# Fitting a minibinder to a VapC toxin

The target is a bacterial VapC family toxin from a type II toxin-antitoxin system. Its binding site is a largely hydrophobic helical surface, bordered by charged side chains and a loop.

Target sequence: MNVLLDTHAFLWWVIDDAQLSTTAKAIIAEPANIIYLSVVSAWEIIIKERTGKLSLPESPETYILSRLTANRFVIPI

Starting binder, a helical protein of 78 residues: MSKEEKDLKLLKKYFKKFSKEVKKDGKDTKKVIKFYYSLIDDFKEDIEKNNISPDEADIMLSTLKLALKAYKIRAKNQ

This is the structural model for those sequences.
């Protein structure tokens, strides 16, 4: 199935945060599912990093892109 | 309208234009990339016209560049 993640769900999944429900983790982990991250969520992530509200190990552009390729996530174009 | 709403509206406008081009010509990667750079030139004019700060402009440009990179990855894998 196709699943759209909001910004918080995406970040919680990447860091394995307990705030992401067991049900949500199972949906994201299912290989048959296509997981989508909107351009608005990407924009929000970049804003949070630039304003110091989110710490990433690399630029937000590089971080998001590497997670998309590694994790079956898609930015719908 | 708030500053954030104005910025989001402008970002969505240009992302929509890019998305339409990908849907139309997405198998022609060179054409899509060429369209993107022309689109960015237009976007920069609108940034100036709307008095958007350099920091806000950089965030929106970074977001659009990420969309291009995401497109390139999909095109390469097809």
């Amino acid at each position: 199935m196709n699943v759209l993640l909001d910004t918080h769900a995406f970040l919680w999944w990447v860091i394995d945060d307990a705030q992401l429900s067991t049900t949500a983790k199972a949906i994201i982990a299912e290989p048959a599912n296509i997981i989508y991250l909107s351009v608005v969520s990407a924009w929000e992530i970049i804003i949070k990093e630039r304003t110091g509200k989110l710490s990433l190990p690399e630029s937000p552009e590089t971080y998001i892109l590497s997670r998309l390729t590694a994790n079956r996530f898609v930015i719908p174009i | 309208m708030s500053k954030e709403e104005k910025d989001l509206k402008l970002l969505k406008k240009y992302f929509k234009k890019f998305s339409k081009e990908v849907k139309k010509d997405g198998k022609d990667t060179k054409k899509v990339i060429k369209f993107y750079y022309s689109l960015i030139d237009d976007f920069k004019e609108d940034i100036e016209k709307n008095n958007i700060s350099p920091d806000e402009a950089d965030i929106m440009l970074s977001t659009l560049k990420l969309a291009l990179k995401a497109y390139k990855i999909r095109a390469k894998n097809q």

Every structure here, and every gain, loss or lack of change in binding, is a computational estimate rather than a measurement.

At the start, binder helix 1 lies across target Val39, Val40 and Trp43 and reaches Ile77 in the loop. Helix 3 runs from target Ile46, Ile47 and Arg50 past Glu61 and Leu65 to Val74 and Ile75. All substitutions are in the binder, and each design is built on and compared with the best design so far.

## The loop and the Trp43 helix

Is the interaction with the target likely to be reinforced by K20A+R74Y? No, it is likely undermined. Binder position 20 makes no lasting contact as lysine or alanine, and Tyr74 rests on target Val74 as the arginine did. Binder Phe15 gains target Ile75 and Pro76, while binder Leu66 loses Ile75. That lost packing may matter, but the contacts offer no clear explanation.

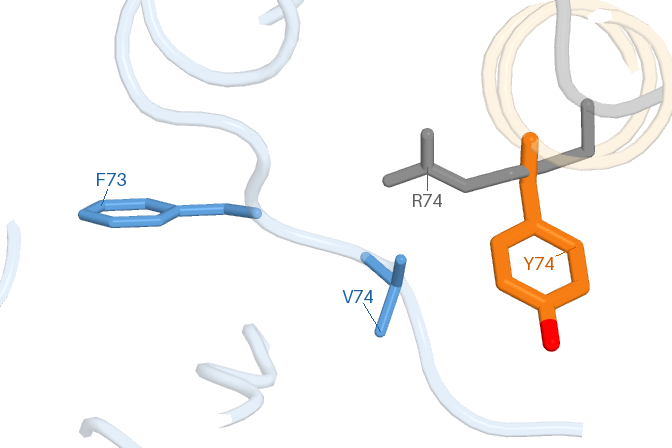
R74Y beside target Phe73 and Val74, with the old side chain gray, the new one orange and target residues blue. Only one of the repeated predictions is pictured each time, with dashes for its possible hydrogen bonds; only those that persist from model to model count as bonds in the text.

Is this a worse binder after L8I+L66H? Yes, it is predicted to bind far worse, and no reliable complex emerges. Binder Leu8 had covered target Val40 and Trp43, and Leu66 had sat among target Ile64, Leu65 and Ile75. A polar histidine plausibly suits that greasy patch poorly, though either substitution could contribute.

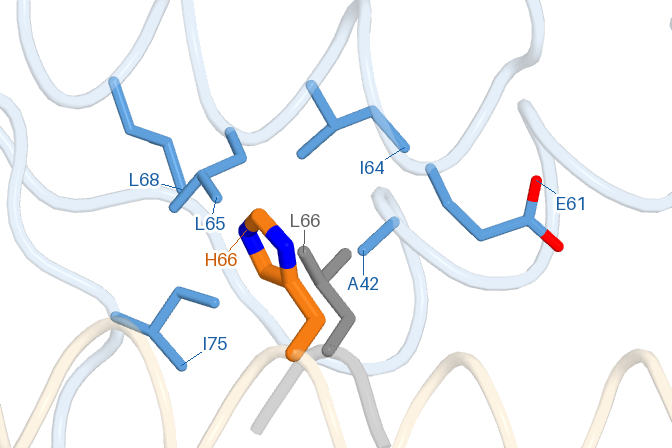
L66H with target Ile64, Leu65 and Ile75.

Does the D58N+I59V design lose affinity for the target? No, predicted affinity is about preserved. Neutral Asn58 gives up the aspartate's salt bridge to target Arg50, while the smaller Val59 keeps isoleucine's contacts with target Ile46, Ile47 and Arg50. This salt bridge appears dispensable. The starting design stays in place.

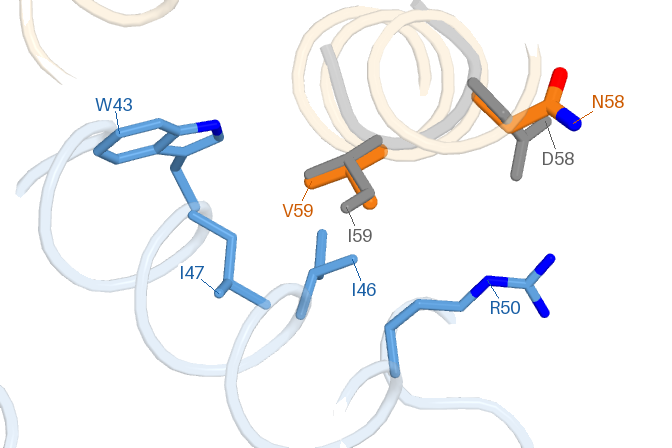
D58N+I59V near target Ile46, Ile47 and Arg50.

How does S19V+A70V rate as a modification to binding? Very harmful, most likely. Binder Val19 leans on target Ile77, which serine only grazed. Val70 meets target Ile75 as alanine did, and binder Phe15 also reaches Ile75. The added contacts do not account for the loss, although a branched side chain at 70 may crowd the loop.

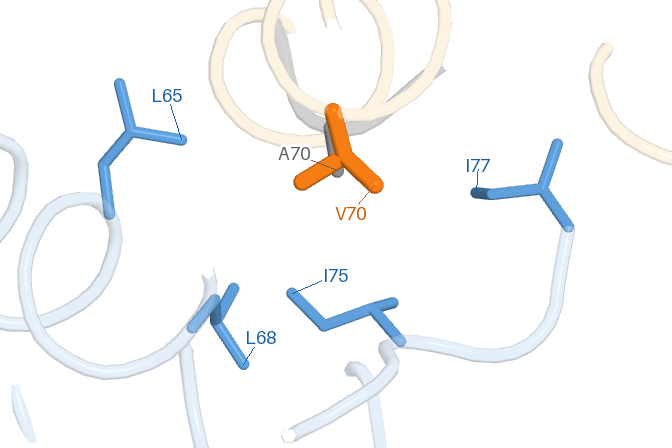
A70V among target Leu65, Leu68, Ile75 and Ile77.

Is binding preserved, improved or reduced following L8W+T63W? It is predicted to be sharply reduced, with no dependable binding geometry. Binder Leu8 and Thr63 both lay against target Trp43. Two more indole rings may simply not fit around that already bulky residue.

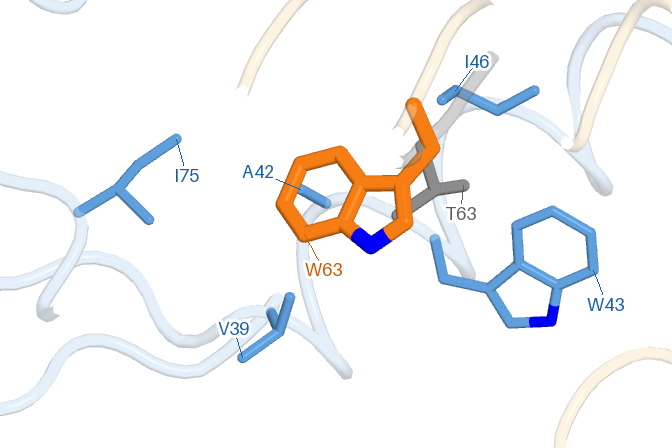
T63W near target Ala42, Trp43 and Ile46.

Is D7L+L8I likely to strengthen the interaction? No, it likely weakens it. Binder Leu7 meets target Trp43 more fully than aspartate did, but Ile8 keeps only Trp43 and loses Val40. Binder Glu4, Leu11 and Lys12 gain contacts nearby, while Phe18 and Arg74 let go of the target loop. The binder may be trading its hold on one end of the site for the other.

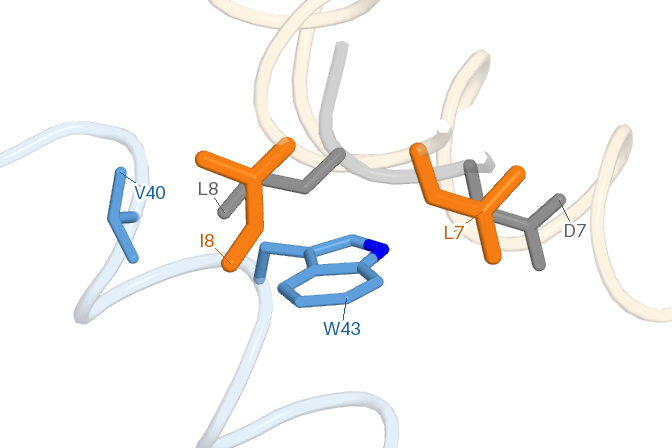
D7L+L8I against target Val40 and Trp43.

Does L8H+T63N make a worse binder than the best design so far? Yes, a far worse one by prediction, and its placement becomes uncertain. Histidine and asparagine replace the leucine and threonine that flanked target Trp43. Their polar groups may be costly to bury against its ring without hydrogen-bond partners.

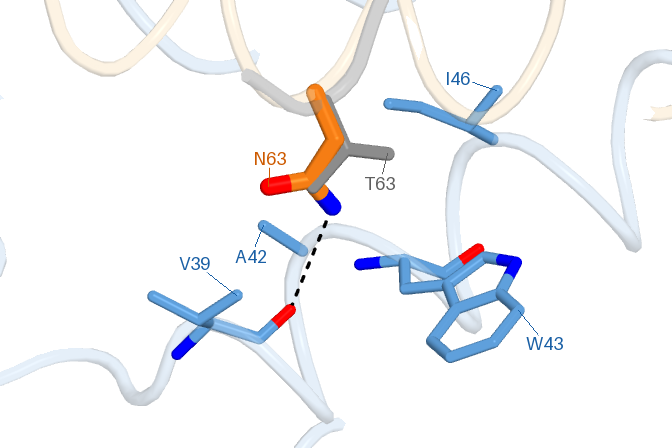
T63N near target Val39, Ala42, Trp43 and Ile46.

## The Glu61 edge and the hydrophobic center

Does the S19W+S62Y design lose affinity? Yes, much of the predicted affinity is lost, and the complex cannot be modelled reliably. Binder Ser19 had just brushed target Ile77, and Ser62 had hydrogen-bonded to target Glu61. Large aromatic rings may exceed the room available at one or both positions.

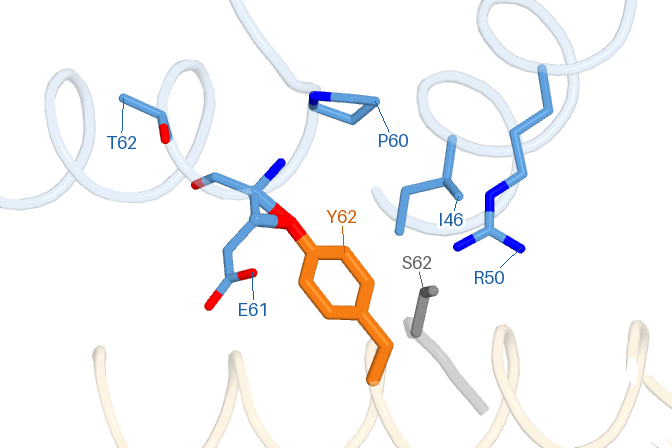
S62Y near target Ile46, Arg50 and Glu61.

How should F15Y+A70I be rated for binding? Harmful, most likely. Binder Tyr15 keeps phenylalanine's contacts with target Val39 and Ile77 and adds a hydrogen bond to the Pro76 backbone. Ile70 extends from target Ile75 to Leu68 and Ile77, and binder Ser62 bonds to target Arg50. However, binder Leu66 and Arg74 lose their loop contacts, suggesting that the new bulk displaces existing packing.

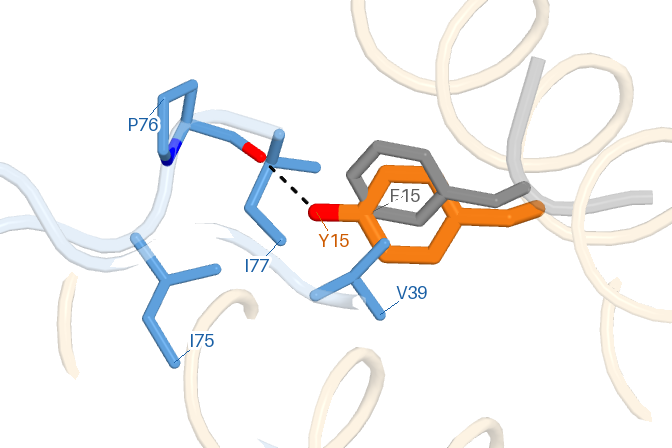
F15Y with target Val39, Ile75, Pro76 and Ile77.

Does M60G+T63P preserve, improve or reduce binding? It greatly reduces predicted binding and leaves no trustworthy arrangement. Binder Met60 had skimmed target Trp43, and Thr63 had rested on it. Glycine is flexible and proline lacks a backbone amide hydrogen, so together they probably destabilize helix 3.

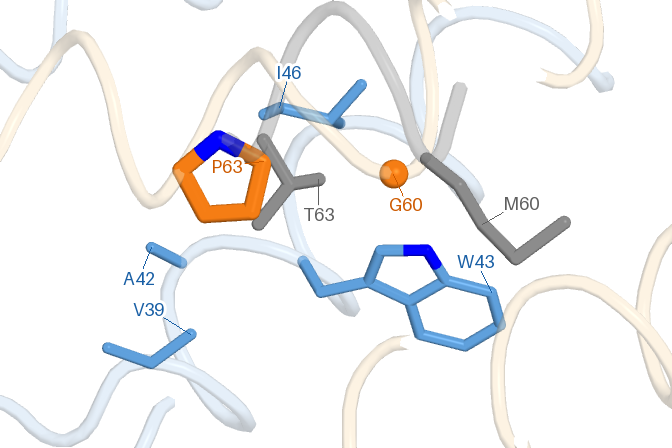
M60G+T63P near target Ala42, Trp43 and Ile46.

Is the interaction likely to be reinforced by T29V+S62A? Yes, it is likely reinforced, and this becomes the best design so far. Binder position 29, in helix 2, has no stable target contact before or after. Ala62 still touches target Glu61 but gives up serine's hydrogen bond, and binder Asp58 loses its salt bridge to target Arg50. At the loop, binder Phe15 shifts from Ile77 to Ile75, and Lys23 takes over from Phe18 on Ile77. Alanine may steady helix 3, or valine the binder's fold, but their effects cannot be separated.

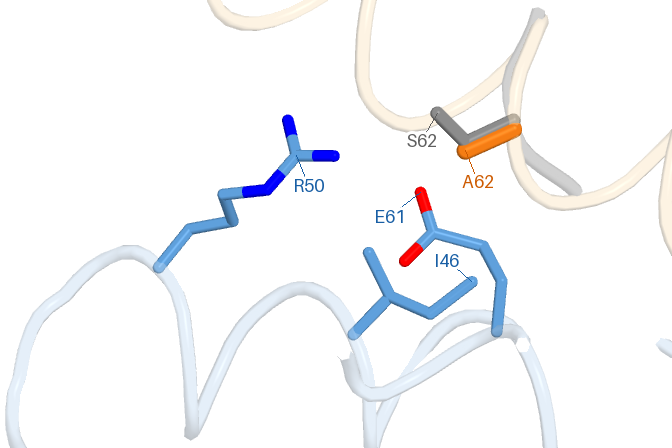
S62A near target Ile46, Arg50 and Glu61.

Is the binder worse after L8K+A70I? Yes, it is expected to bind far worse. Binder Lys8 retains leucine's contacts with target Val40 and Trp43, although binder Glu4 now lies near the like-charged target Glu44. Ala70 had only grazed target Leu65 and Ile75, whereas Ile70 presses on Leu68, Ile75 and Ile77. Binder Phe15 moves from Ile75 to Ile77, and Ser19 and Lys23 lose Ile77, again suggesting crowding at the loop.

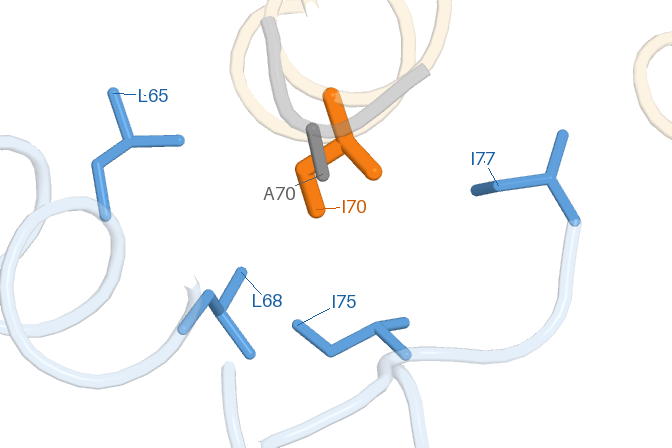
A70I among target Leu65, Leu68, Ile75 and Ile77.

## The rim around Trp43 and the face of helix 3

Does the E4R+I47M design lose affinity? No, it gains predicted affinity, and both substitutions are carried forward. Binder Glu4 had hardly reached target Trp43. Arg4 lies against the ring and forms a salt bridge with target Glu44, and binder Met60 settles on Trp43 too. Binder position 47 stays clear of the target as either residue. A long, positive side chain beside an aromatic ring and an acid is the likelier source of the gain, though it is not tested alone.

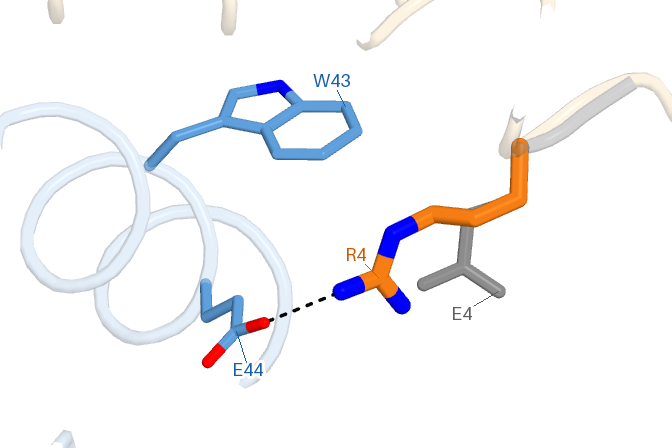
E4R with target Trp43 and Glu44.

How does R4Y+L8A rate as a change to binding? Very harmful, most likely. Binder Tyr4 stays on target Trp43 but replaces the Glu44 salt bridge with a hydrogen bond. Short Ala8 keeps Trp43 and no longer reaches Val40. Binder Lys12, Phe15 and Thr63 gain contacts, while Lys23 and Arg74 lose the loop. Lost charge at 4 and lost reach at 8 could both contribute.

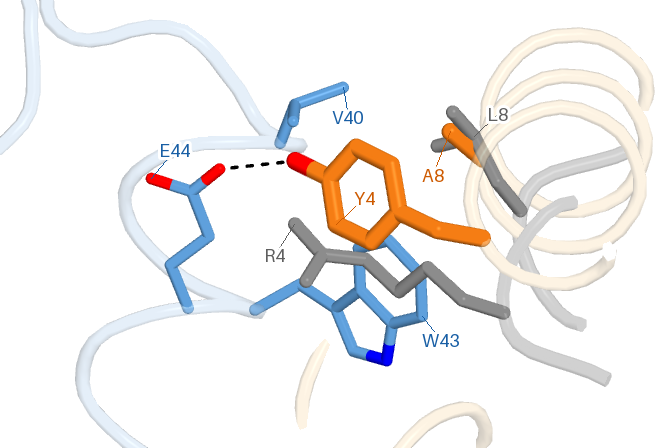
R4Y+L8A with target Val40, Trp43 and Glu44.

Is binding preserved, improved or reduced following K69R+A70I? Modelled binding is greatly reduced. Binder Arg69 rests on target Leu65 just as lysine did. Ile70 again reaches target Leu68, Ile75 and Ile77, while binder Phe15, Ser19 and Lys23 lose loop contacts and only Phe18 gains one. The recurring pattern suggests that isoleucine wedges helix 1 out of position.

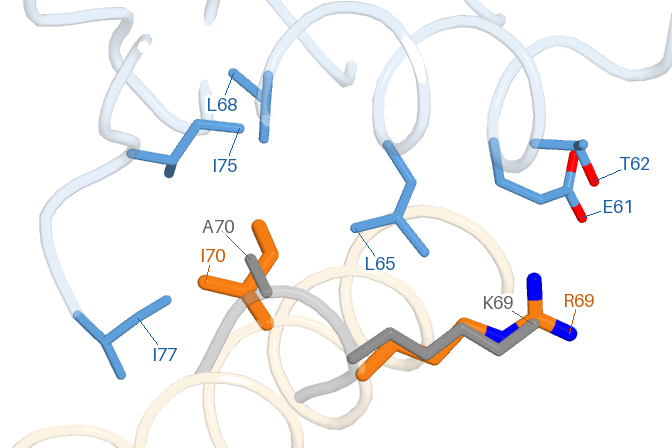
K69R+A70I near target Leu65, Leu68, Ile75 and Ile77.

Is K65R+A70I likely to reinforce the interaction? No, it likely undermines it severely. Binder Lys65 had no persistent partner, whereas Arg65 forms a salt bridge with target Glu61. Binder Arg74 also bonds to the target Ile75 backbone. Yet Ile70 makes the same contacts as before, and helix 1 shifts on the loop in the same way, which probably outweighs the new polar interactions.

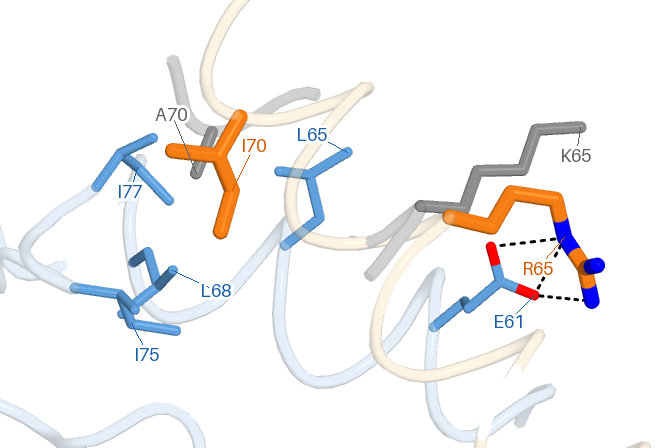
K65R+A70I with target Glu61, Leu68, Ile75 and Ile77.

## Helix 1 and the borders of the site

Is this a worse binder after F15I+V22R? Yes, it is predicted to bind far worse. Binder Ile15 keeps target Val39 but touches Ile77 in place of Ile75. Arg22 exchanges valine's packing on Ile77 for a hydrogen bond to its backbone. Binder Ser19 and Lys23 lose Ile77 too, and Arg4 loses its salt bridge. The loop seems to favor broad nonpolar cover over one added hydrogen bond.

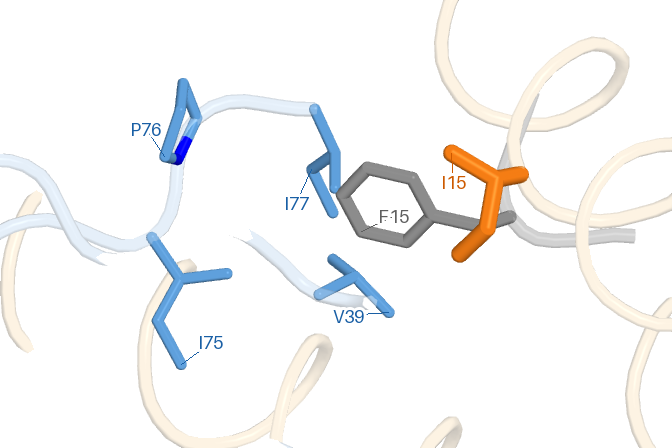
F15I with target Val39, Ile75, Pro76 and Ile77.

Does the L8K+K65R design lose affinity? No, it gains computed affinity and becomes the best design so far. Binder Lys8 covers target Val40 and Trp43 as leucine did, presumably with its hydrocarbon stem, and Lys12 joins it on Val40. Arg65, unlike the lysine it replaces, lies against target Glu61 and forms a salt bridge. Binder Lys69 pairs with Glu61 as well, while Ala62 loses touch with it. Binder Arg4 trades its Glu44 salt bridge for contact with target Ile47. Each substitution fared badly alongside A70I, which points to Ile70 as the shared problem, but neither can claim this gain alone.

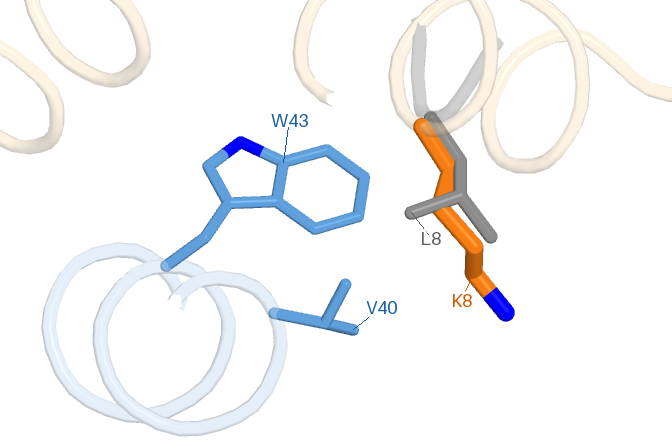
L8K against target Val40 and Trp43.

How does K9M+K23R rate for binding? Neutral, most likely, so the pair is not kept. Binder position 9 has no regular target contact as lysine or methionine. Arg23 only brushes target Ile77, where lysine sat more closely, so this peripheral contact seems to matter little.

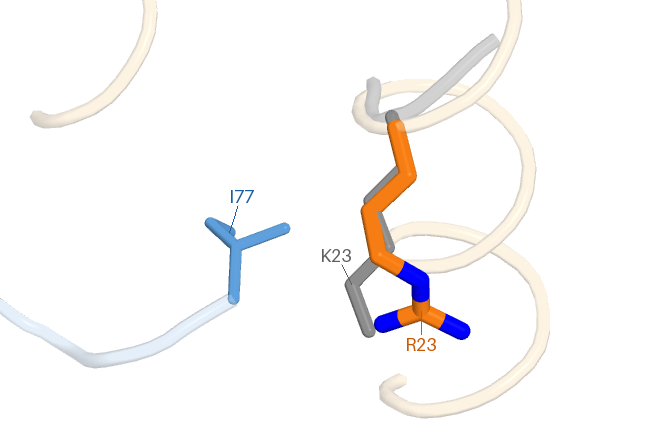
K23R beside target Ile77.

## The whole interface

The best design overall carries E4R+L8K+T29V+I47M+S62A+K65R. It is predicted to bind far better than the starting design, with a confidently modelled interface.

Final sequence: MSKREKDKKLLKKYFKKFSKEVKKDGKDVKKVIKFYYSLIDDFKEDMEKNNISPDEADIMLATLRLALKAYKIRAKNQ

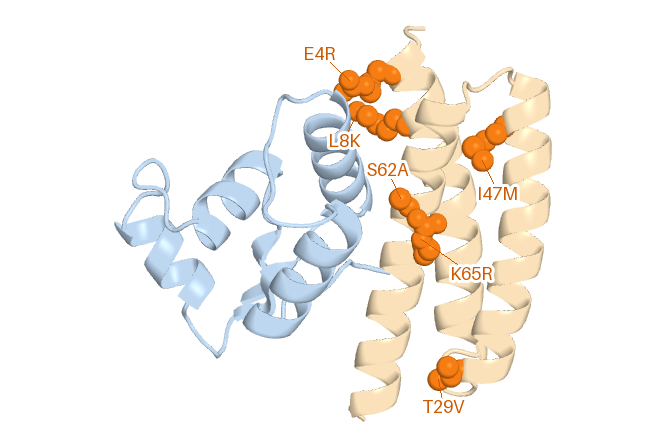
The final complex, with the target pale blue, the binder pale orange and side chains that differ from the start as orange spheres.

Because substitutions come in pairs, preferences at single positions remain inferences. Around target Trp43 and Val40, the predictions favor long side chains that lie along the surface: arginine at binder position 4 and leucine or lysine at 8, supported by Leu11, Met60 and a compact Thr63. Isoleucine or valine at binder 59 covers target Ile46 and Ile47.

On the hydrophobic stretch from target Ile64 to Ile77, the predictions favor keeping binder Phe15, Val22 and Leu66, with a small alanine at 70. Near target Glu61, they favor alanine at binder 62 and positive charges at 65 and 69.

They disfavor branched bulk at binder 70, large rings at 62 or 63, histidine at 66, and glycine or proline within helix 3. Extra contacts tend not to help predicted binding when they displace the packing already in place.